The target is a bacterial DinB-like domain-containing protein.

Target sequence: MEDPMSEPPYAARLRAVIDAAEPRLLALDAAATARRPAPGAWSPREIVGHLIDSASHNHQRFVRARWQDDLVFDGYAQDAWVDAQRYVDADWRELVALWALYNRHVARVMSATPDAVRTREHARHALDRIAWRTVPADRPATLDYFMADYVGHLEHHLRQVLGDDWALRTP

Starting minibinder: QSLASLTDEEYWEFQDIMDEIDRALAEAAAADGAVLYYDSRGYPVIHYYNNYYDDDDDDVDVDNDELQELGLALLRLRRQ

Predicted structure:
Amino acid sequence: MEDPMSEPPYAARLRAVIDAAEPRLLALDAAATARRPAPGAWSPREIVGHLIDSASHNHQRFVRARWQDDLVFDGYAQDAWVDAQRYVDADWRELVALWALYNRHVARVMSATPDAVRTREHARHALDRIAWRTVPADRPATLDYFMADYVGHLEHHLRQVLGDDWALRTP
Amino acid sequence: QSLASLTDEEYWEFQDIMDEIDRALAEAAAADGAVLYYDSRGYPVIHYYNNYYDDDDDDVDVDNDELQELGLALLRLRRQ
Repeated sequence: MEDPMSEPPYAARLRAVIDAAEPRLLALDAAATARRPAPGAWSPREIVGHLIDSASHNHQRFVRARWQDDLVFDGYAQDAWVDAQRYVDADWRELVALWALYNRHVARVMSATPDAVRTREHARHALDRIAWRTVPADRPATLDYFMADYVGHLEHHLRQVLGDDWALRTP
Repeated sequence: QSLASLTDEEYWEFQDIMDEIDRALAEAAAADGAVLYYDSRGYPVIHYYNNYYDDDDDDVDVDNDELQELGLALLRLRRQ
């Protein structure tokens, strides 16, 4: 039987998450989004800013994976990036808009990636360091897993901002 | 079993289990007068408030590798 769904499930999930989260993010009191809930924790503006940085780095990684023989990519200094871009001082609505648009594009990249490319096993990868739910360096990894992990990480951070009641759940 | 070997359904069930674990950690921290937050990697940290003239408040990192192993073990048990 032919596969009736050619796009990856996590790409559809990412779009659904954006559609659910965006109006809730915009409904937050914008002034309150600059407040850190604990010493050392990011404010909502910094979390959304981090998700923009994450989109930027992973967009490029996902595209490059089409022509690379491995999944080896550099990490980046996430705290330094958030601080340097002064997300805490940014306009909340502009951050949310950029986050939503960029991640809709990331979903398009995921959907445009052929199945053979996504399922290829790579013995060489950096998912022991750059994935949220890490894969040991001595186990093979796939772009499918890396893309699914990206969505899981994004949902995790959105839960920090919006709490538990908004999130999409599996049955 | 590696996370990379999970089916899509298994992966999202694993994430639901990890959310339950995080909630339990947050509740335990709150019972001790502490708060759970996440570092830039998305890993849990428990912040204990200092009362007076001691050094800064204490942060205790939670071992993410142990949490992932626990989550995978619980996933396997649910699917038996």

Every structure and every effect on binding described here was computed, and none was measured.

## Step 1: positions 23 and 41

The binder bearing Arg23 to Met and Arg41 to Ser was predicted to fall far short of the template, our best design so far, which here was the starting sequence. Arg23, in the first helix, had grazed the target's Asp164, while Arg41, in a loop, had brushed its Gln78, Trp132 and His153. The variant could not be placed reliably, and such light contacts hardly explained why.

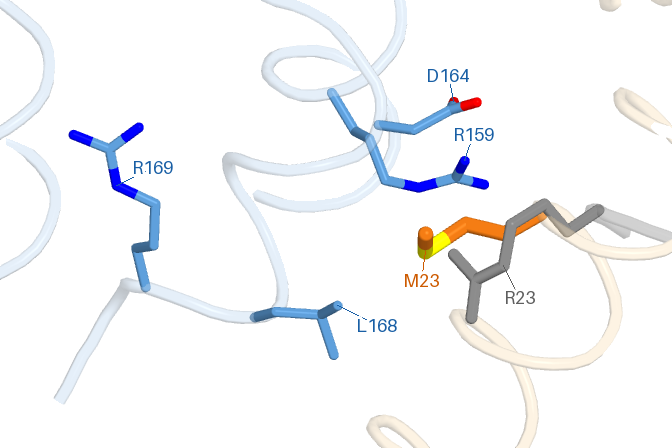
Arg23 to Met near the target's Arg159, Asp164 and Arg169, with the old side chain gray, the new one orange and target residues blue. Only one of the repeated predictions is pictured each time, with dashes for its possible hydrogen bonds; the text counts only contacts that most of the models share.

## Step 2: positions 8 and 38

Asp8 to Phe with Tyr38 to Phe was predicted to stabilize the complex. In the first helix, Asp8 had rested only on the target's Pro9, whereas the new ring also reached Tyr10, Asp144 and Ala148. Phe38, on the first strand, kept the tyrosine's contacts with the target's His156 and Gln160. Nearby, binder Tyr11 gained a hydrogen bond to target Asp149, although hydrogen bonds from binder Gly42 and Asn64 were lost.

Covering a largely nonpolar patch with an aromatic ring was a plausible benefit, but the substitutions were not separated. Both entered the template.

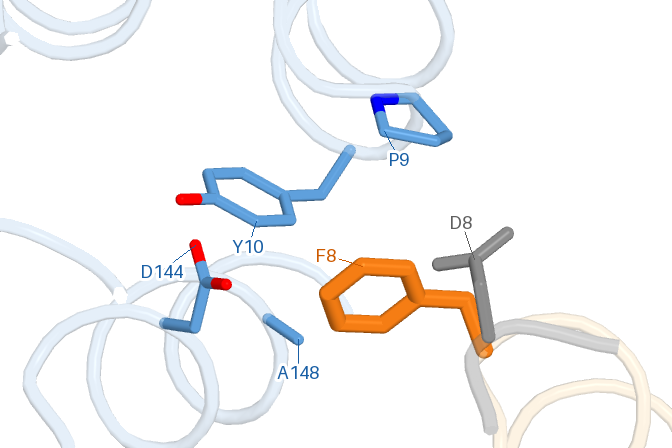
Asp8 to Phe beside the target's Pro9, Tyr10, Asp144 and Ala148.

## Step 3: positions 18 and 23

When Met18 to Leu and Arg23 to Thr were introduced, the modelled complex was much weaker. Within the first helix, Met18 had lain against the target's Arg133, and Arg23 had by now formed a salt bridge with its Asp164, despite the like charge of Arg169 nearby. No dependable pose emerged. Threonine could not supply that charge, and branched leucine may have fitted less well than flexible methionine, so either could have been responsible.

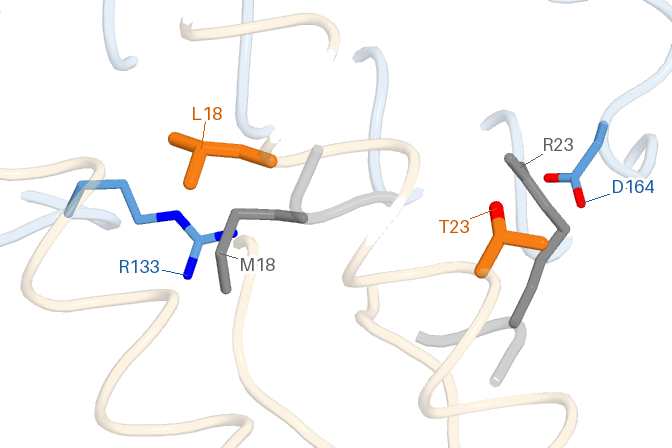
Arg23 to Thr and Met18 to Leu, laid onto the earlier design's pose, with the target's Arg133 and Asp164.

## Step 4: positions 55 and 56

Next came Asp55 to Ser and Asp56 to Ala, which improved on the template's predicted binding. Neither aspartate, both in an acidic loop, had held a steady contact. Their replacements lightly touched the target's Pro39, and Ala56 also its Gly40. Elsewhere, binder Trp12 picked up target Ala148, and binder His47 picked up target Ala38. Small neutral residues perhaps sat more comfortably beside this uncharged target loop. The pair was carried forward.

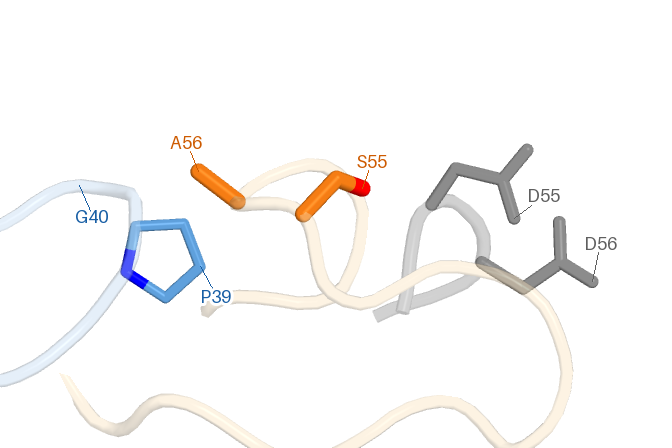
Asp56 to Ala and Asp55 to Ser by the target's Pro39 and Gly40, with the old binder laid onto the new pose.

## Step 5: position 3

The predicted affinity conferred by Leu3 to Pro exceeded that of the template. In the loop before the first helix, leucine had touched the target's Arg133 and Tyr145. Proline kept only Arg133, against which binder Tyr11 now settled too. Since proline restricts the backbone, it may have steadied this end of the binder, even while touching less of the target. Pro3 joined the template.

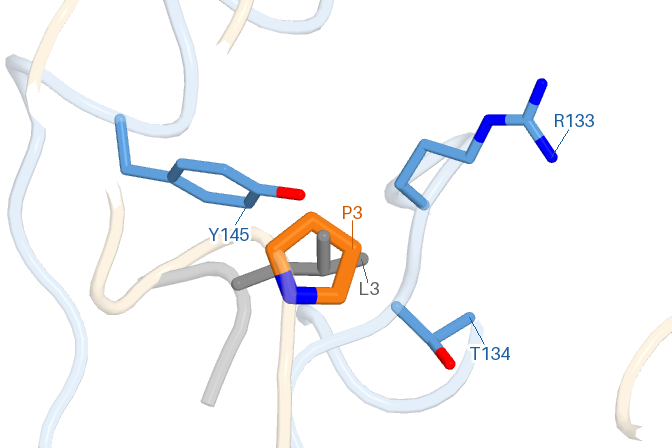
Leu3 to Pro near the target's Arg133, Thr134 and Tyr145.

## Step 6: positions 2 and 11

For Ser2 to Tyr with Tyr11 to Phe, the computed verdict was strongly destabilizing. Ser2, in the opening loop, had skimmed the target's Thr134, Pro136 and Arg139. Tyr11, in the first helix, had leaned on its Arg133 and Tyr145 and hydrogen-bonded to Asp149. The variant had no trustworthy pose, leaving both the added bulk and the missing hydroxyl as suspects.

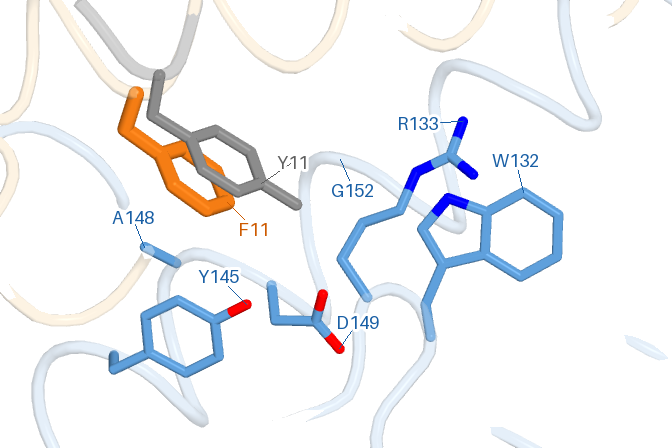
Tyr11 to Phe among the target's Arg133, Tyr145 and Asp149.

## Step 7: positions 11 and 59

The binder carrying Tyr11 to Phe and Asp59 to Asn greatly underperformed the template in the prediction. Phe11 lay against the target's Tyr145, Ala148 and Asp149, but could not make the hydrogen bond. Loop position 59 had no steady contact in either form. The binder shifted, and its Asp19 and Asp22 formed salt bridges with target Arg133, which evidently did not compensate for what was lost.

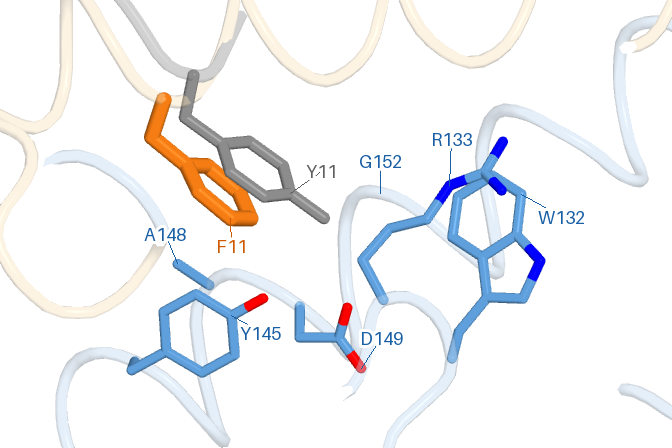
Tyr11 to Phe with the target's Tyr145, Ala148 and Asp149.

## Step 8: position 2

On its own, Ser2 to Tyr was predicted to destabilize the complex severely. Serine's glancing contacts with the target's Thr134, Pro136 and Arg139 gave way to a model with no settled pose. This substitution alone was therefore enough to produce a loss like that in step 6, possibly because the ring was hard to accommodate.

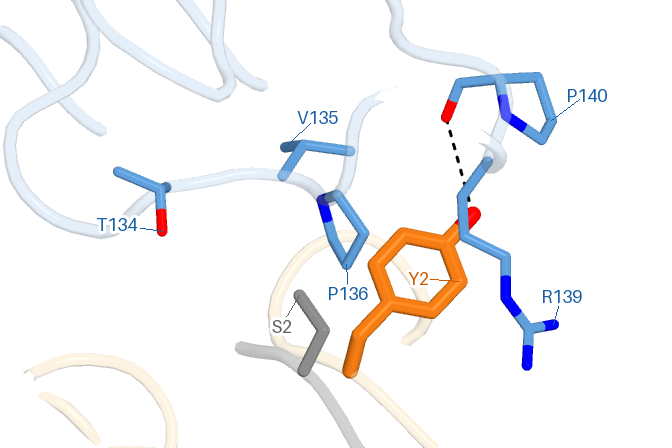
Ser2 to Tyr near the target's Thr134, Pro136 and Arg139.

## Step 9: positions 2 and 22

With Ser2 to Thr and Asp22 to Phe in place, the complex was expected to be far weaker. Thr2 made firmer contact with the target's Pro136, and Phe22, in the first helix, pressed on its His156, which the aspartate had only grazed. Binder Arg23 also formed a salt bridge to target Asp164. These apparent gains offered no explanation for the result.

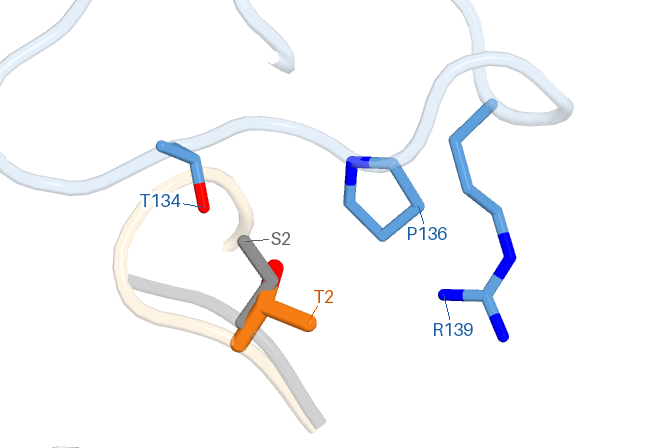
Ser2 to Thr beside the target's Thr134, Pro136 and Arg139.

## Step 10: positions 8 and 16

Compared with the template, Phe8 to Leu with Asp16 to Glu gave worse predicted binding. Leucine kept the target's Asp144 but let go of Pro9, Tyr10 and Ala148. Further along the helix, Asp16 had formed a salt bridge with target Arg159, whereas the longer glutamate hydrogen-bonded to target Thr170 instead. Keeping the hydrophobicity at one position and the charge at the other was not enough, suggesting that shape or reach mattered.

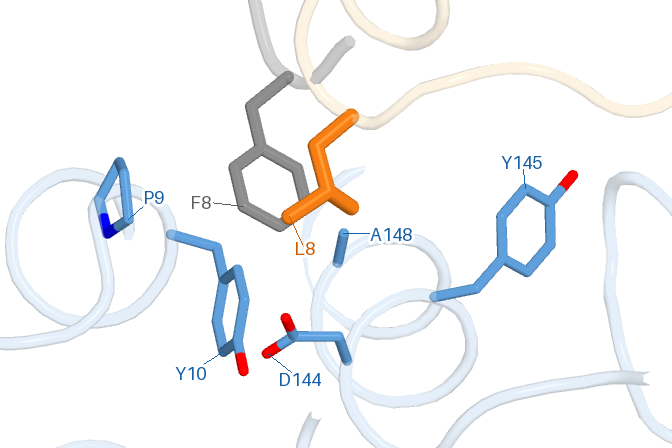
Phe8 to Leu among the target's Pro9, Tyr10, Asp144 and Ala148.

## Step 11: positions 3 and 38

The modelled affinity with Pro3 to Leu and Phe38 to Tyr trailed the template's by a wide margin. Both restored starting residues. Leu3 regained the target's Tyr145, and Tyr38 met its His156 and Gln160 just as phenylalanine had. The contacts did not account for the drop, which agreed with the benefit of proline in step 5 but left the role of position 38 unresolved.

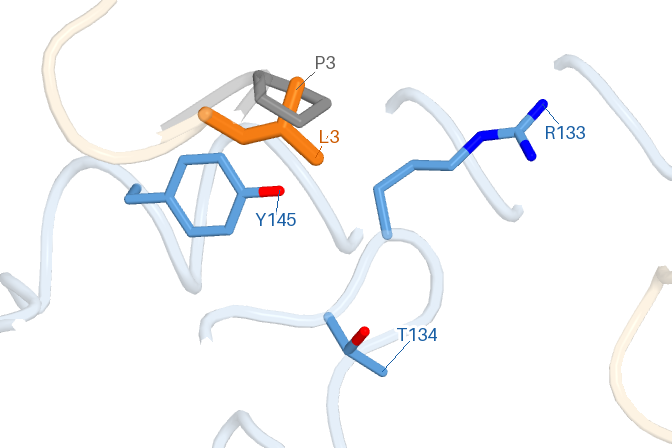
Pro3 to Leu by the target's Arg133, Thr134 and Tyr145.

## Step 12: position 59

Asp59 to Asn, taken alone, was computed to be highly destabilizing. The aspartate had no steady partner, and asparagine only brushed the target's Pro39, yet binder Tyr37 and His47 both lost target Ala38. The effect may have been indirect, through the shape of the binder's loop. Removing negative charge from this loop was thus no general recipe, despite step 4.

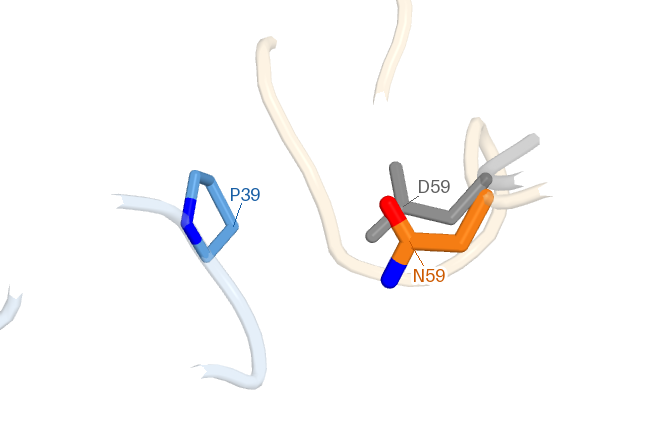
Asp59 to Asn near the target's Pro39.

## Step 13: positions 4 and 16

The binder with Ala4 to Val and Asp16 to Asn was predicted to do much worse than the template. In the opening loop, valine kept alanine's contacts with the target's Val135 and Tyr145. Neutral Asn16 lost the salt bridge to target Arg159 and found no steady replacement, while binder Tyr11, Trp12 and Tyr37 each lost a contact. As in step 10, breaking that bridge was a plausible cause, though valine's bulk could have contributed.

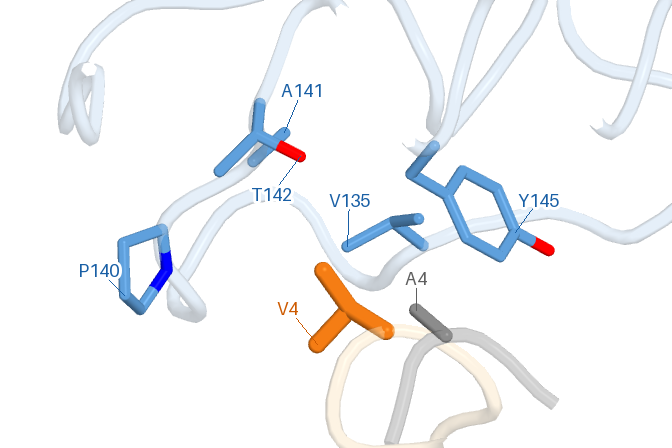
Ala4 to Val beside the target's Val135 and Tyr145.

## Step 14: positions 8 and 15

The predicted outcome of Phe8 to Asp with Gln15 to Asn was a greatly destabilized complex. Phe8 had covered the patch around the target's Pro9 and Tyr10. Gln15, in the same helix, had rested on target Trp132 and hydrogen-bonded to Arg133. The variant could not be positioned with confidence. Losing the ring, shortening the amide side chain, or both might have been responsible.

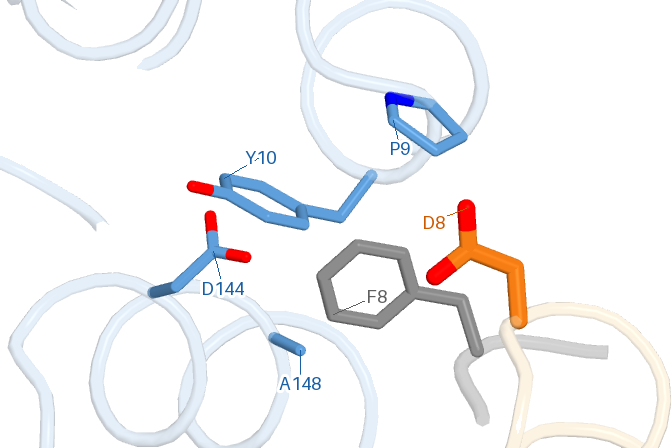
Phe8 to Asp with the target's Pro9, Tyr10, Asp144 and Ala148.

## Step 15: positions 2 and 37

When Ser2 to Ala and Tyr37 to Gln were introduced, the computed complex was far weaker. Ala2 held no steady contact. On the first strand, Tyr37 had spread across the target's Ala38, Gly40 and Ala41, whereas glutamine only skimmed Ala38, and the binder shifted. A flat ring probably suited that loop of small residues better, although the serine's loss could also have mattered.

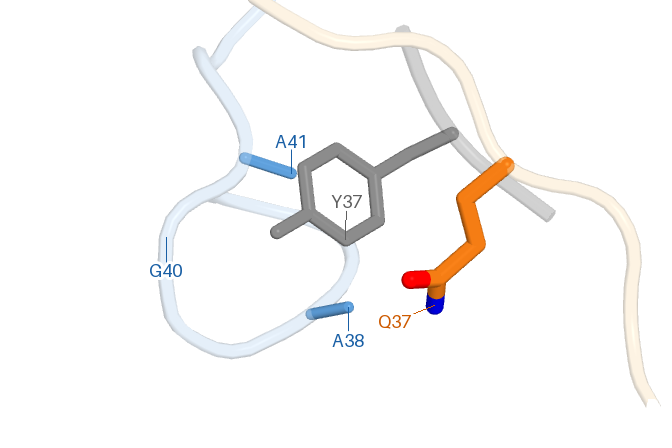
Tyr37 to Gln by the target's Ala38, Gly40 and Ala41.

## Step 16: position 11

For Tyr11 to Phe alone, the prediction was a large loss of binding. The ring still met the target's Tyr145, but it left Arg133 and lost the hydrogen bond to Asp149. The binder shifted as in step 7, with its Pro3 leaving target Arg133 and its Tyr37 leaving target Ala38. Since only a hydroxyl had been removed, that group appeared to help hold the whole pose.

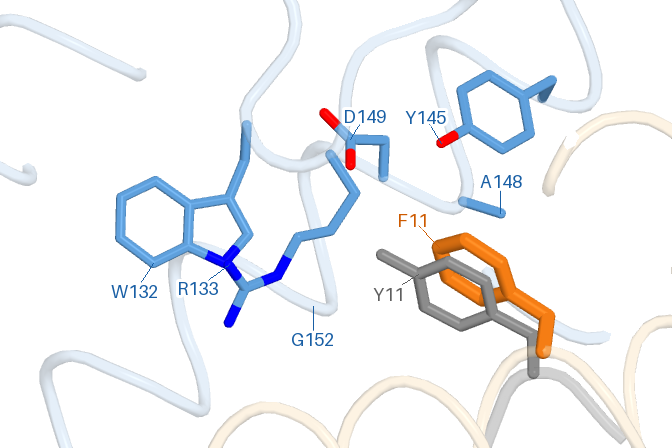
Tyr11 to Phe beside the target's Arg133, Tyr145, Ala148 and Asp149.

## The resulting design

The best design overall was the template from step 5, carrying Leu3 to Pro, Asp8 to Phe, Tyr38 to Phe, Asp55 to Ser and Asp56 to Ala. It was predicted to bind far better than the start, with a confidently modelled interface.

Final sequence: QSPASLTFEEYWEFQDIMDEIDRALAEAAAADGAVLYFDSRGYPVIHYYNNYYDSADDDVDVDNDELQELGLALLRLRRQ

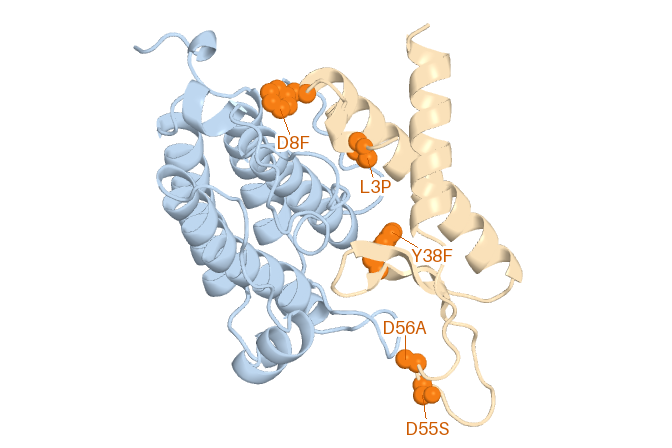
The whole final complex, with the target pale blue, the binder pale orange and side chains that differ from the start as orange spheres.

## What this target wanted

Single substitutions gave the clearest lessons. The predictions favored a tyrosine at binder position 11, its hydroxyl reaching target Asp149, along with proline at 3 and aspartate at 59. They disfavored phenylalanine at 11, asparagine at 59 and tyrosine in place of Ser2.

Paired substitutions gave more tentative support to an aromatic ring at 8 over the target's Pro9 and Tyr10, a short acid at 16 facing its Arg159, a tyrosine at 37 across its Ala38 to Ala41 loop, and small neutral residues at 55 and 56. Binder Gln15 and Met18 against target Arg133, Arg23 by target Asp164, and Phe38 on target His156 and Gln160 also seemed worth keeping. Trp12, Phe14, Asp19, Ser40, Gly42 and His47 carried more of the binder's interface but were never varied.

Overall, the predictions favored preserving the first helix's aromatic contacts and precisely placed polar groups, and avoiding swaps chosen only because they looked conservative or added a contact.